Fitting a minibinder to anthranilate synthase

The surface this binder covers on anthranilate synthase, an enzyme of tryptophan biosynthesis here taken from Gammaproteobacteria, spans exposed strands, neighbouring loops and one side of a helix. The binder, 83 residues long, lays its second and third helices across it.

The target sequence is MANIVFLDNFDSFTYNLVDQFRTLGHQVQIYRNDCDIELVEKMALQPNSILALSPGPGNPQEAGILLPLIQRLKGKVPMIGICLGHQALIEAFGGDVVHSGEVLHGKVSNIQHDEQAMFNGLNNPMPVARYHSLMGENLPDEFVVNAEYQGIIMAIRHKTLPICGFQFHPESILTVQGGRLLENSVNWLLHRD

The starting design is QKLFDLDEFEEKMEELIEEFYEEYRENYDKEEFFLALNDAAIEYLERAQEEEEDFDDEMFEIMMRLFDGMMYRFYKRNYYERQ

The two are predicted to dock like this:
Amino acid sequence: MANIVFLDNFDSFTYNLVDQFRTLGHQVQIYRNDCDIELVEKMALQPNSILALSPGPGNPQEAGILLPLIQRLKGKVPMIGICLGHQALIEAFGGDVVHSGEVLHGKVSNIQHDEQAMFNGLNNPMPVARYHSLMGENLPDEFVVNAEYQGIIMAIRHKTLPICGFQFHPESILTVQGGRLLENSVNWLLHRD
Amino acid sequence: QKLFDLDEFEEKMEELIEEFYEEYRENYDKEEFFLALNDAAIEYLERAQEEEEDFDDEMFEIMMRLFDGMMYRFYKRNYYERQ
């Protein structure tokens, strides 16, 4: 059981991801991205905590304390980013966020992954739900690309820090192994072999 | 003057879920069931987008995410929490 400090980026469907973490047996504390950054920082630094970065509208620069919070806590706390949160991790470490050039209306994509870390023991290819118009590009050298689809970065992990991200939605009912992916991710982030 | 009706969408989507559940509940895996539902919802919303001047891609995505949540809550009642 982990303590999930969940930064909500005004995602209209935040409770699906929160419910997934709670269903897996984790405690979840929710803070909006217009919250006092020092409060969220304090909570994320507590033992057995993970900073979870939600989906949301727009780009990372427009998401309140999202980028500043990552900058304060990188190297200090485990982090998992979903969709916008994934993009924010890429940008905070020096990568770019650009338009994907596709319109995705809830289509399922079969992603290819590396079967390592968060993806250990999962089907390859793996079906995932995608609801995004932005993507990461020019990935910093500190990250490994765990998964991709047609040249789009779909998942990352940091080479030395407990930080991972997913461009797709593990919380979607259409991402059939999403629950297992989230549990694998928490275990990896907390170094639980 | 036709405006997209959220209540009508939710009613139609609940009917769609029930129809597919009656057909699939004992014989199909979760993935097949929800993929078929998702495809049917896309078809419904594509028709709505053709009929509504103000129904843009952002609204389409919002409605699909709403339906994803409806499917998830349905799953919890009928498959996942049945222990």
């Amino acid at each position: 059981m982990a303590n999930i400090v969940f930064l909500d980026n005004f995602d209209s469907f935040t409770y699906n991801l929160v419910d997934q973490f709670r269903t897996l047996g984790h405690q979840v504390q929710i803070y909006r991205n217009d919250c006092d950054i020092e409060l969220v920082e304090k909570m994320a630094l507590q033992p057995n905590s993970i900073l979870a970065l939600s989906p949301g509208p727009g780009n990372p620069q427009e998401a309140g304390i999202l980028l500043p919070l990552i900058q304060r806590l990188k190297g200090k706390v485990p982090m998992i980013g979903i969709c916008l949160g994934h993009q924010a991790l890429i940008e905070a470490f020096g990568g770019d966020v650009v338009h994907s050039g596709e319109v995705l209306h809830g289509k399922v994509s079969n992603i290819q992954h590396d079967e390592q870390a968060m993806f250990n023991g999962l089907n390859n290819p793996m079906p995932v739900a995608r609801y995004h118009s932005l993507m990461g590009e020019n990935l910093p050298d500190e990250f490994v690309v765990n998964a991709e689809y047609q040249g789009i970065i779909m998942a990352i992990r940091h080479k030395t820090l407990p930080i991972c991200g997913f461009q797709f939605h593990p919380e979607s009912i259409l991402t059939v192994q999403g629950g297992r992916l989230l549990e694998n991710s928490v275990n990896w982030l907390l170094h639980r072999d | 003057q036709k405006l997209f009706d959220l209540d009508e969408f939710e009613e139609k989507m609940e009917e769609l879920i029930e129809e597919f559940y009656e057909e699939y509940r004992e014989n199909y895996d979760k993935e097949e069931f929800f993929l078929a539902l998702n495809d049917a919802a896309i078809e419904y919303l594509e028709r709505a987008q053709e009929e509504e001047e103000d129904f843009d891609d952002e609204m389409f995505e919002i409605m699909m995410r709403l339906f994803d949540g409806m499917m998830y809550r349905f799953y919890k009642r009928n498959y996942y929490e049945r222990q």

All structures here are computed, and so is every verdict on whether a change strengthens, weakens or maintains binding; nothing was measured. Each step makes several replacements in the running best, initially the starting design, and is compared with it. Replaced residues always belong to the binder, and the residues they touch belong to the target.

What follows from F60M, E61T and Y80L, when F60 rests on the target's H105, E61 on Y131 and Y80 on T23? Predicted binding stays about level, so the starting design stands. M60 still meets H105, T61 hydrogen-bonds to H105 while keeping Y131, and L80 loses steady contact. The gain and loss may cancel, or neither may matter much.

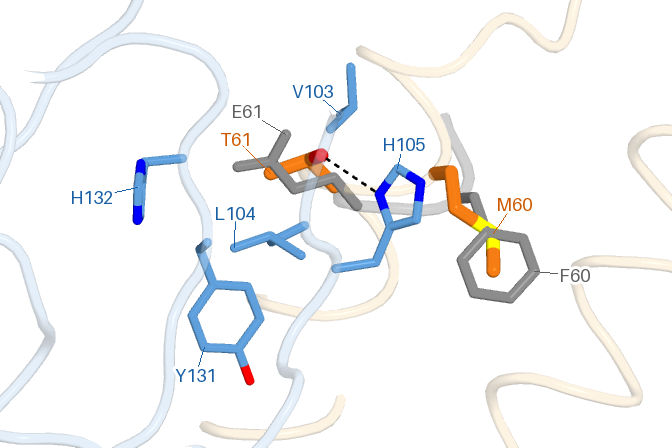
E61T and F60M near target H105 and Y131, with old side chains gray, new ones orange and target residues blue. In every panel, a dashed line is a polar contact in that particular model; only those that persist from model to model count as bonds in the text.

How do E31N, F60I and Y80L fare, with E31 lying against the target's V176, F60 against H105 and Y80 against T23? No real change is expected, and none is kept. N31 and I60 retain their predecessors' partners, while L80 again lets go. Both the T23 contact and the ring at binder position 60 look dispensable.

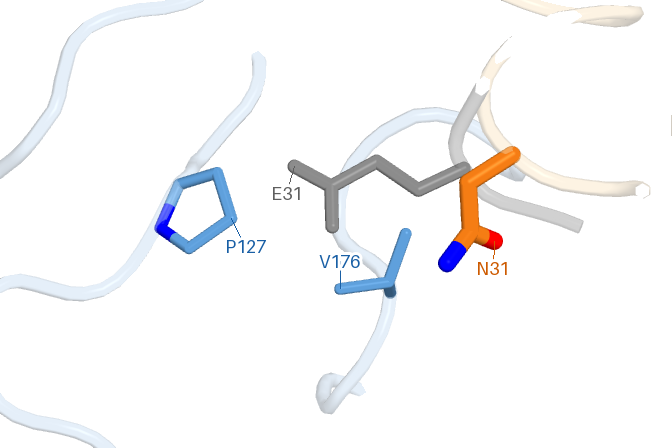
E31N beside target P127 and V176.

R65 forms salt bridges with the target's D11 and E171 and leans on F13 and Y131. M71 touches I173 and L174, while Y72 hydrogen-bonds to D19 and touches Q20 and I173. What do R65E, M71I and Y72L do? They are expected to hurt badly and are discarded. The binder can no longer be placed reliably, so its contacts are unknown. Glutamate facing acidic residues would plausibly be repelled, though the other replacements could share the blame.

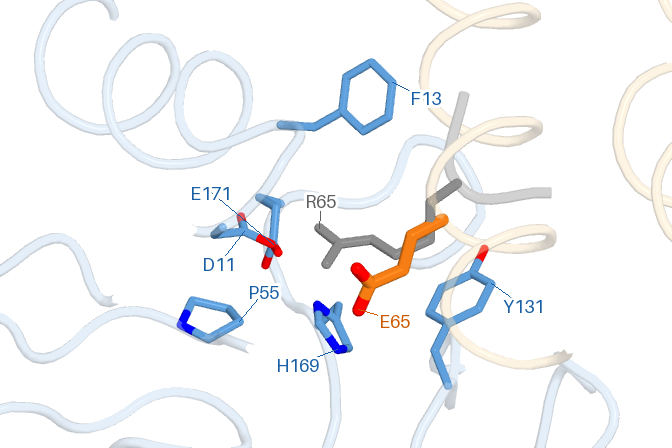
R65E with target D11, F13, Y131 and E171.

Where do E31N, E61T and I62Y lead, given that E31 touches the target's V176, E61 touches Y131 and I62 only grazes F13? The combination is expected to help, and all three enter the running best. N31 stays on V176, T61 adds a hydrogen bond to H105, and Y62 settles against S12 and F13. Binder Y72 loses its hold on D19, and M71 on L174. Since E31N and E61T each appeared in a neutral step, the tyrosine's broader reach over the loop is a tempting explanation, but it is not tested alone.

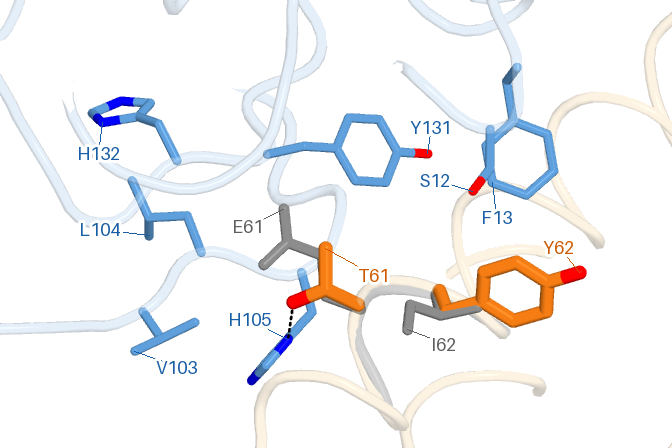
E61T and I62Y near target S12, F13, H105 and Y131.

N38 hydrogen-bonds to the backbone of the target's G106 and touches L174, F60 sits on H105, and R65 pairs with D11 and E171. What comes of N38M, F60I and R65V? This set is expected to hurt and is left behind. M38 touches G106, Y131 and L174 without the hydrogen bond, and V65 meets S12, F13 and Y131 without the salt bridges. I60 stays on H105, as it did in a neutral step, so the lost polar interactions are the likelier cause.

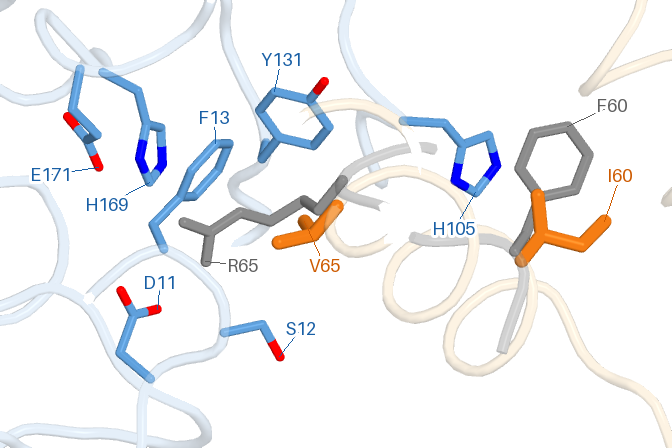
R65V and F60I with target D11, F13, H105 and E171.

What about F60L, R65Y and D68Q? F60 contacts the target's H105, R65 bridges D11 and E171, and D68 hydrogen-bonds to Y131, S172 and the backbone of I173. Weaker binding is predicted, and the running best holds. L60 keeps H105, and Y65 hydrogen-bonds to D11 and reaches H169, but lacks the charge for a salt bridge. Q68 merely rests on Y131. Either the missing charge or the loss of aspartate's hydrogen bonds could account for the decline.

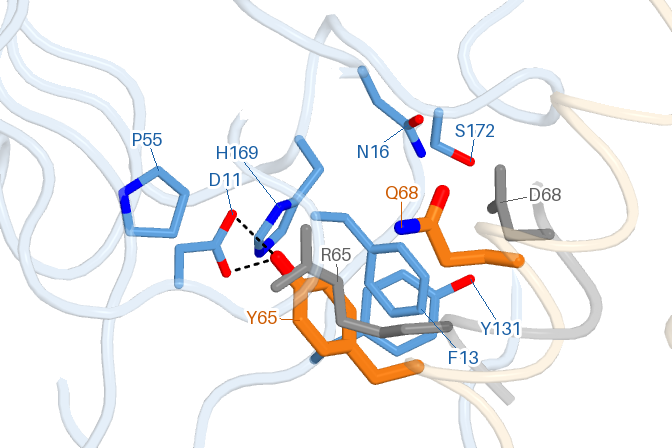
R65Y and D68Q among target D11, Y131, H169 and S172.

How does the design respond to N38M, I42N and R65Y, where N38 bonds to the target's G106 backbone, I42 has no lasting contact and R65 pairs with D11 and E171? These are expected to hurt, so they are dropped. N42 gains a hydrogen bond to the H105 backbone and Y65 one to D11, while M38 gives up the bond to G106. The new bonds apparently cannot make up for that loss and the missing salt bridges.

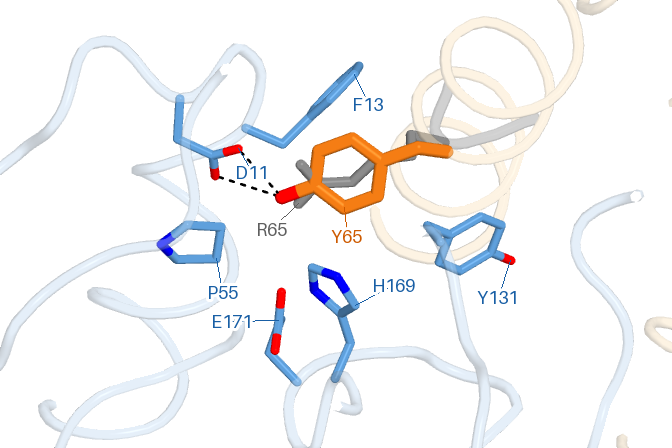
R65Y facing target D11, Y131, H169 and E171.

F34 lies on the target's I173, D57 on V103 and H105, and R65 between D11 and E171. What is the effect of F34L, D57L and R65M? A large loss of binding is predicted, and the set is rejected. Both leucines keep the old partners. M65 touches S12, F13 and Y131 but forms no salt bridge, and binder Y62 and L66 come away from F13. Methionine's length seems a poor substitute for arginine's charge, although the leucines may add to the damage.

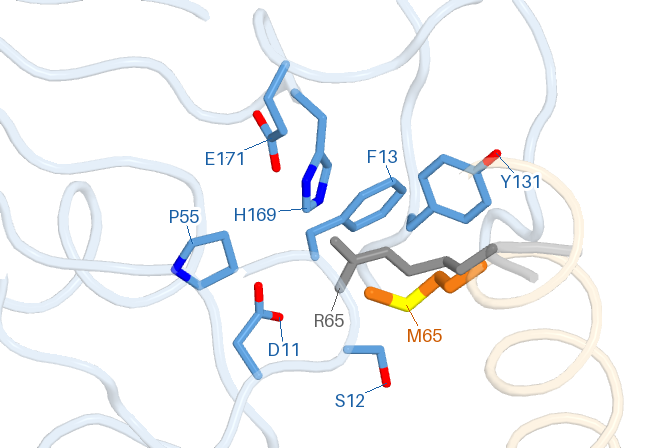
R65M with target D11, S12, F13, Y131 and E171.

I42, L45 and M63 have no steady hold on the target, so what happens with I42M, L45A and M63V? Together they are expected to help, and they pass into the running best. M42 reaches the target's H105, and binder M71 regains L174, while A45 and V63 remain out of contact. Flexible methionine may enclose the histidine more fully than branched isoleucine can. The two smaller side chains could also contribute by changing how the binder's helices sit together.

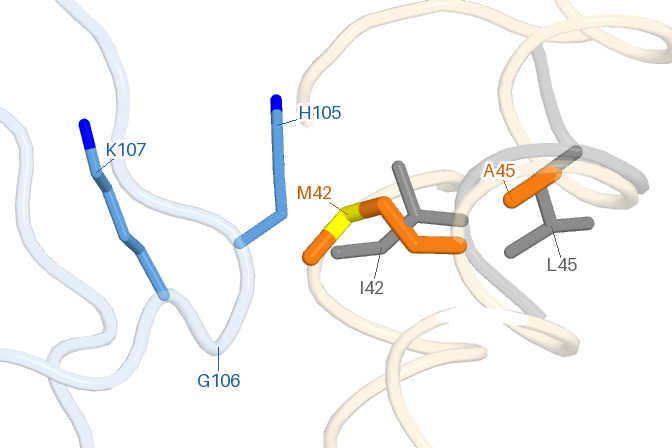
I42M and L45A near target H105, G106 and K107.

What do N27T, D54S and R73D bring, at three other positions without a stable target contact? They are expected to leave binding much as it is and are not carried forward. The new residues also stay clear of the target, which probably explains why even a charge reversal passes unnoticed.

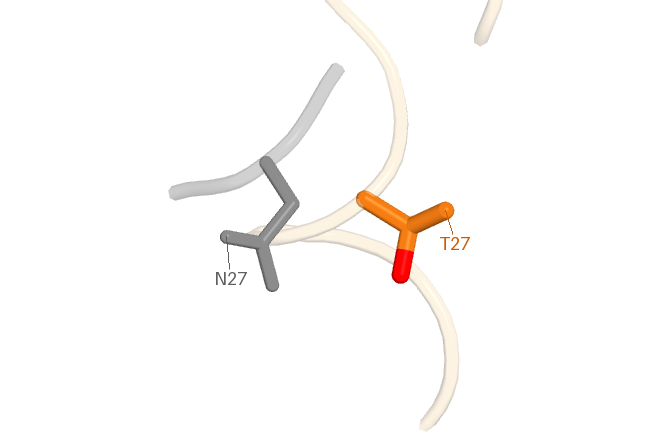
N27T, with no target residue near enough to be drawn.

Among the residues altered by R25K, F34L and E43D, only F34 steadily touches the target, at I173. How does this step turn out? The prediction hardly moves, and the running best is retained. L34 still covers I173, and K25 and D43 make no lasting contact. A smaller hydrophobic residue seems adequate here, which shifts suspicion for the earlier large loss toward R65M or D57L.

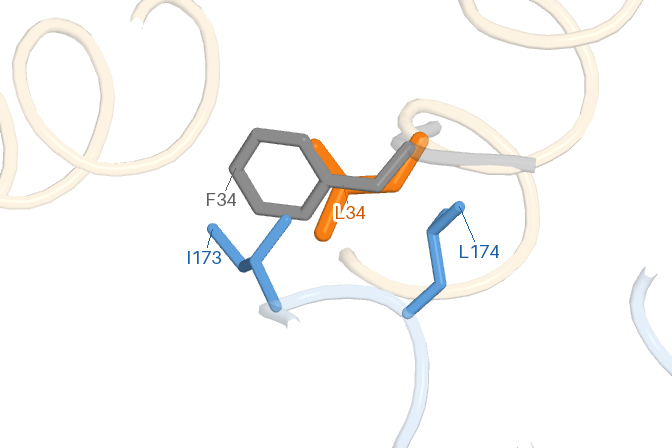
F34L against target I173 and L174.

N31 touches the target's V176, T61 hydrogen-bonds to H105 through both backbone and side-chain interactions, and M64 presses on that same histidine. What results from N31V, T61S and M64L? The trio is expected to hurt and is set aside. V31 and L64 keep their partners, but S61 preserves only the backbone hydrogen bond. Threonine's methyl group may help orient its hydroxyl, or branched leucine may fit H105 less well than methionine; this step cannot separate the two.

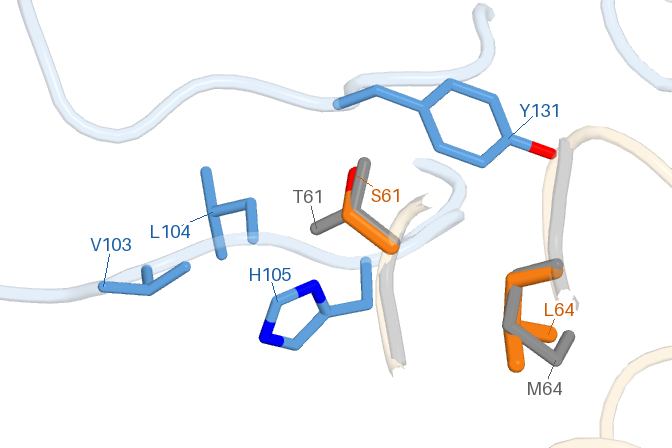
T61S and M64L around target H105 and Y131.

What is the verdict on L3K, A36L and G69S, when L3 and A36 lack steady target contacts and G69 just brushes N16? Binding is expected to be essentially unchanged, and the replacements are not adopted. K3 and L36 stay out of contact, while S69 touches the target's F13 and hydrogen-bonds to N16. That bond may do little more than replace one made with water.

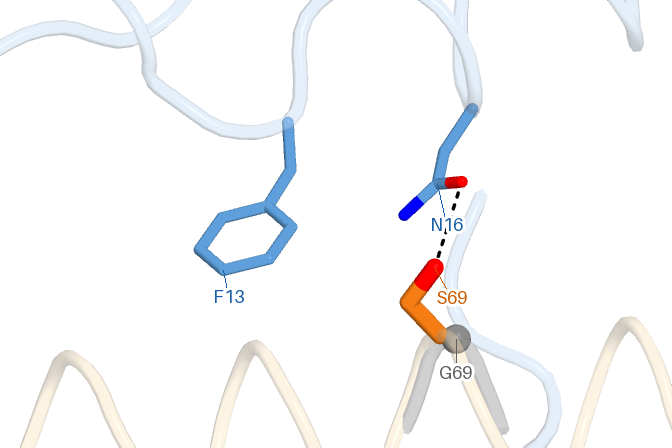
G69S next to target F13 and N16.

L35 rests on the target's V108, M64 on H105, and Y80 now only skims T23. How do L35K, M64L and Y80P play out? Predicted binding falls, leaving the running best in place. K35 makes only glancing contact with V108 and L174, L64 stays on H105, and P80 has no steady partner. Lysine probably suits this nonpolar patch poorly, and proline may disturb the helix end. M64L has now featured in two losing steps, though never alone.

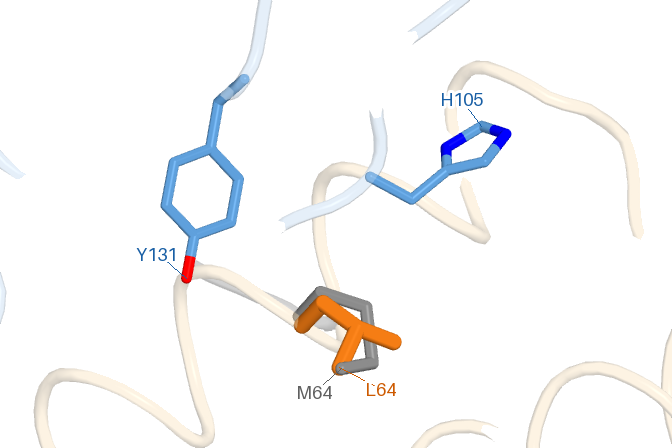
M64L beside target H105 and Y131.

F60 and M64 both flank the target's H105, and D68 hydrogen-bonds to Y131, S172 and the I173 backbone. What do F60Q, M64F and D68I produce? They are expected to hurt severely, and none is retained. No trustworthy bound arrangement emerges, so any explanation rests on chemistry. Isoleucine cannot supply aspartate's hydrogen bonds, and a rigid phenylalanine at position 64 might crowd the histidine.

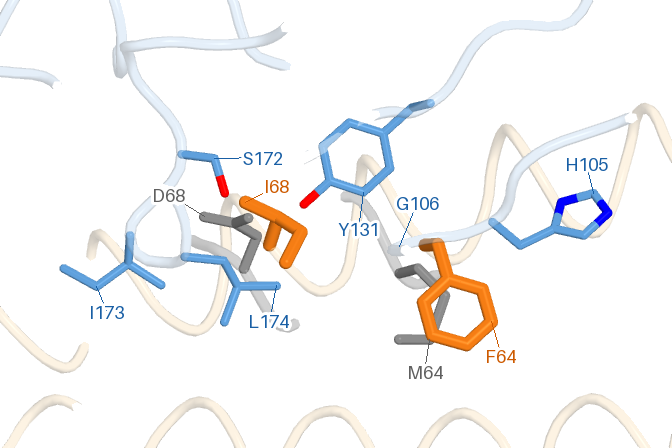
D68I and M64F with target H105, Y131, S172 and I173.

With D57 on the target's V103 and H105, R65 paired with D11 and E171, and D68 bonded to Y131, S172 and I173, what follows from D57S, R65I and D68S? Predicted binding drops steeply, and the running best stays. S57 scarcely reaches its old partners, I65 lies on S12, F13 and Y131, and S68 touches only F13. The salt bridges and D68's hydrogen bonds vanish together, which probably leaves the third helix poorly anchored.

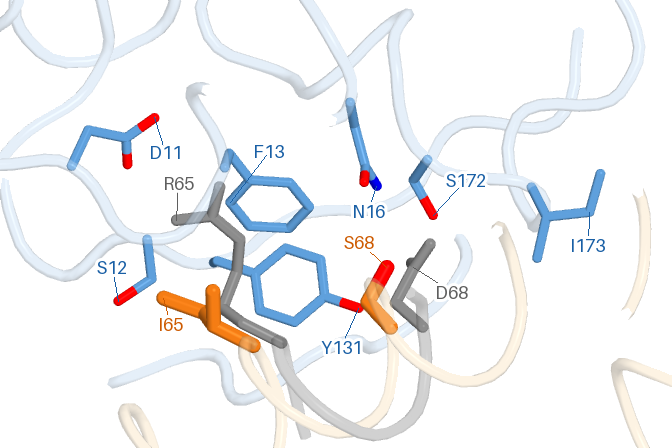
R65I and D68S near target D11, F13, Y131 and S172.

How do E8K, A36L and F60K compare, given that E8 and A36 have no steady target partner and F60 lies on H105? They are expected neither to help nor to hurt appreciably, and are not kept. K8 and L36 remain off the interface, and K60 still rests on the target's H105, presumably using the hydrocarbon part of its side chain.

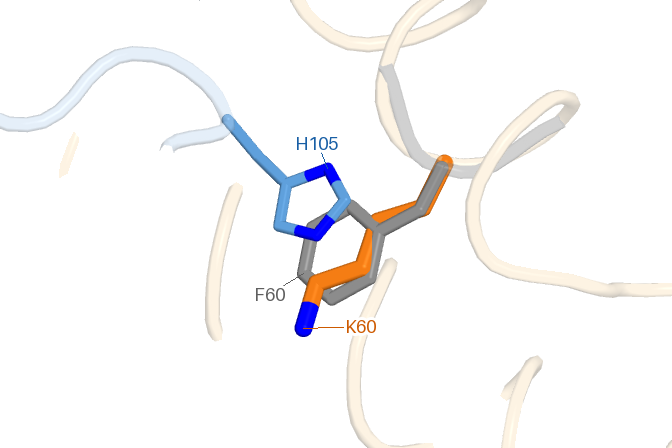
F60K against target H105.

The best design overall carries E31N, I42M, L45A, E61T, I62Y and M63V. It is predicted to bind far better than the starting design, and its interface is modelled with confidence.

Its sequence is QKLFDLDEFEEKMEELIEEFYEEYRENYDKNEFFLALNDAAMEYAERAQEEEEDFDDEMFTYVMRLFDGMMYRFYKRNYYERQ

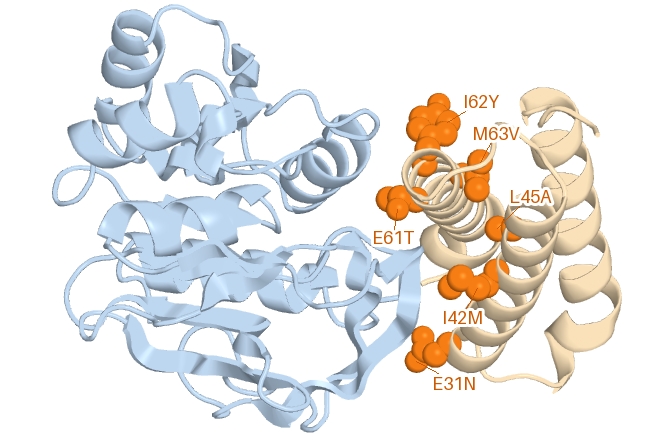
The whole final complex, with the target pale blue, the binder pale orange and side chains that differ from the start as orange spheres.

Above all, the predictions favor arginine at binder position 65, facing the target's D11 and E171, and aspartate at 68, bonded to Y131, S172 and the I173 backbone. Every step that replaces either loses predicted binding, though always alongside other replacements. Asparagine at 38, bonded to the G106 backbone, is also favored, with the caveat that it was only ever replaced together with R65.

Around the target's H105, the favored binder residues are methionine at 42 and 64 and threonine at 61, with D57 alongside; position 60 appears to accept methionine, isoleucine or lysine as well as phenylalanine. Tyrosine at 62 and L66 cover the target's F13. Hydrophobic side chains suit the rest: L35 on V108, phenylalanine or leucine at 34 on I173, and M71, Y72 and Y75 around I173, with Y72 and K76 also engaging D19.

The predictions argue against acidic or uncharged residues at binder position 65 and against giving up D68's hydrogen bonds for simple packing. More tentatively, they disfavor lysine at 35, serine at 61 and leucine or phenylalanine at 64.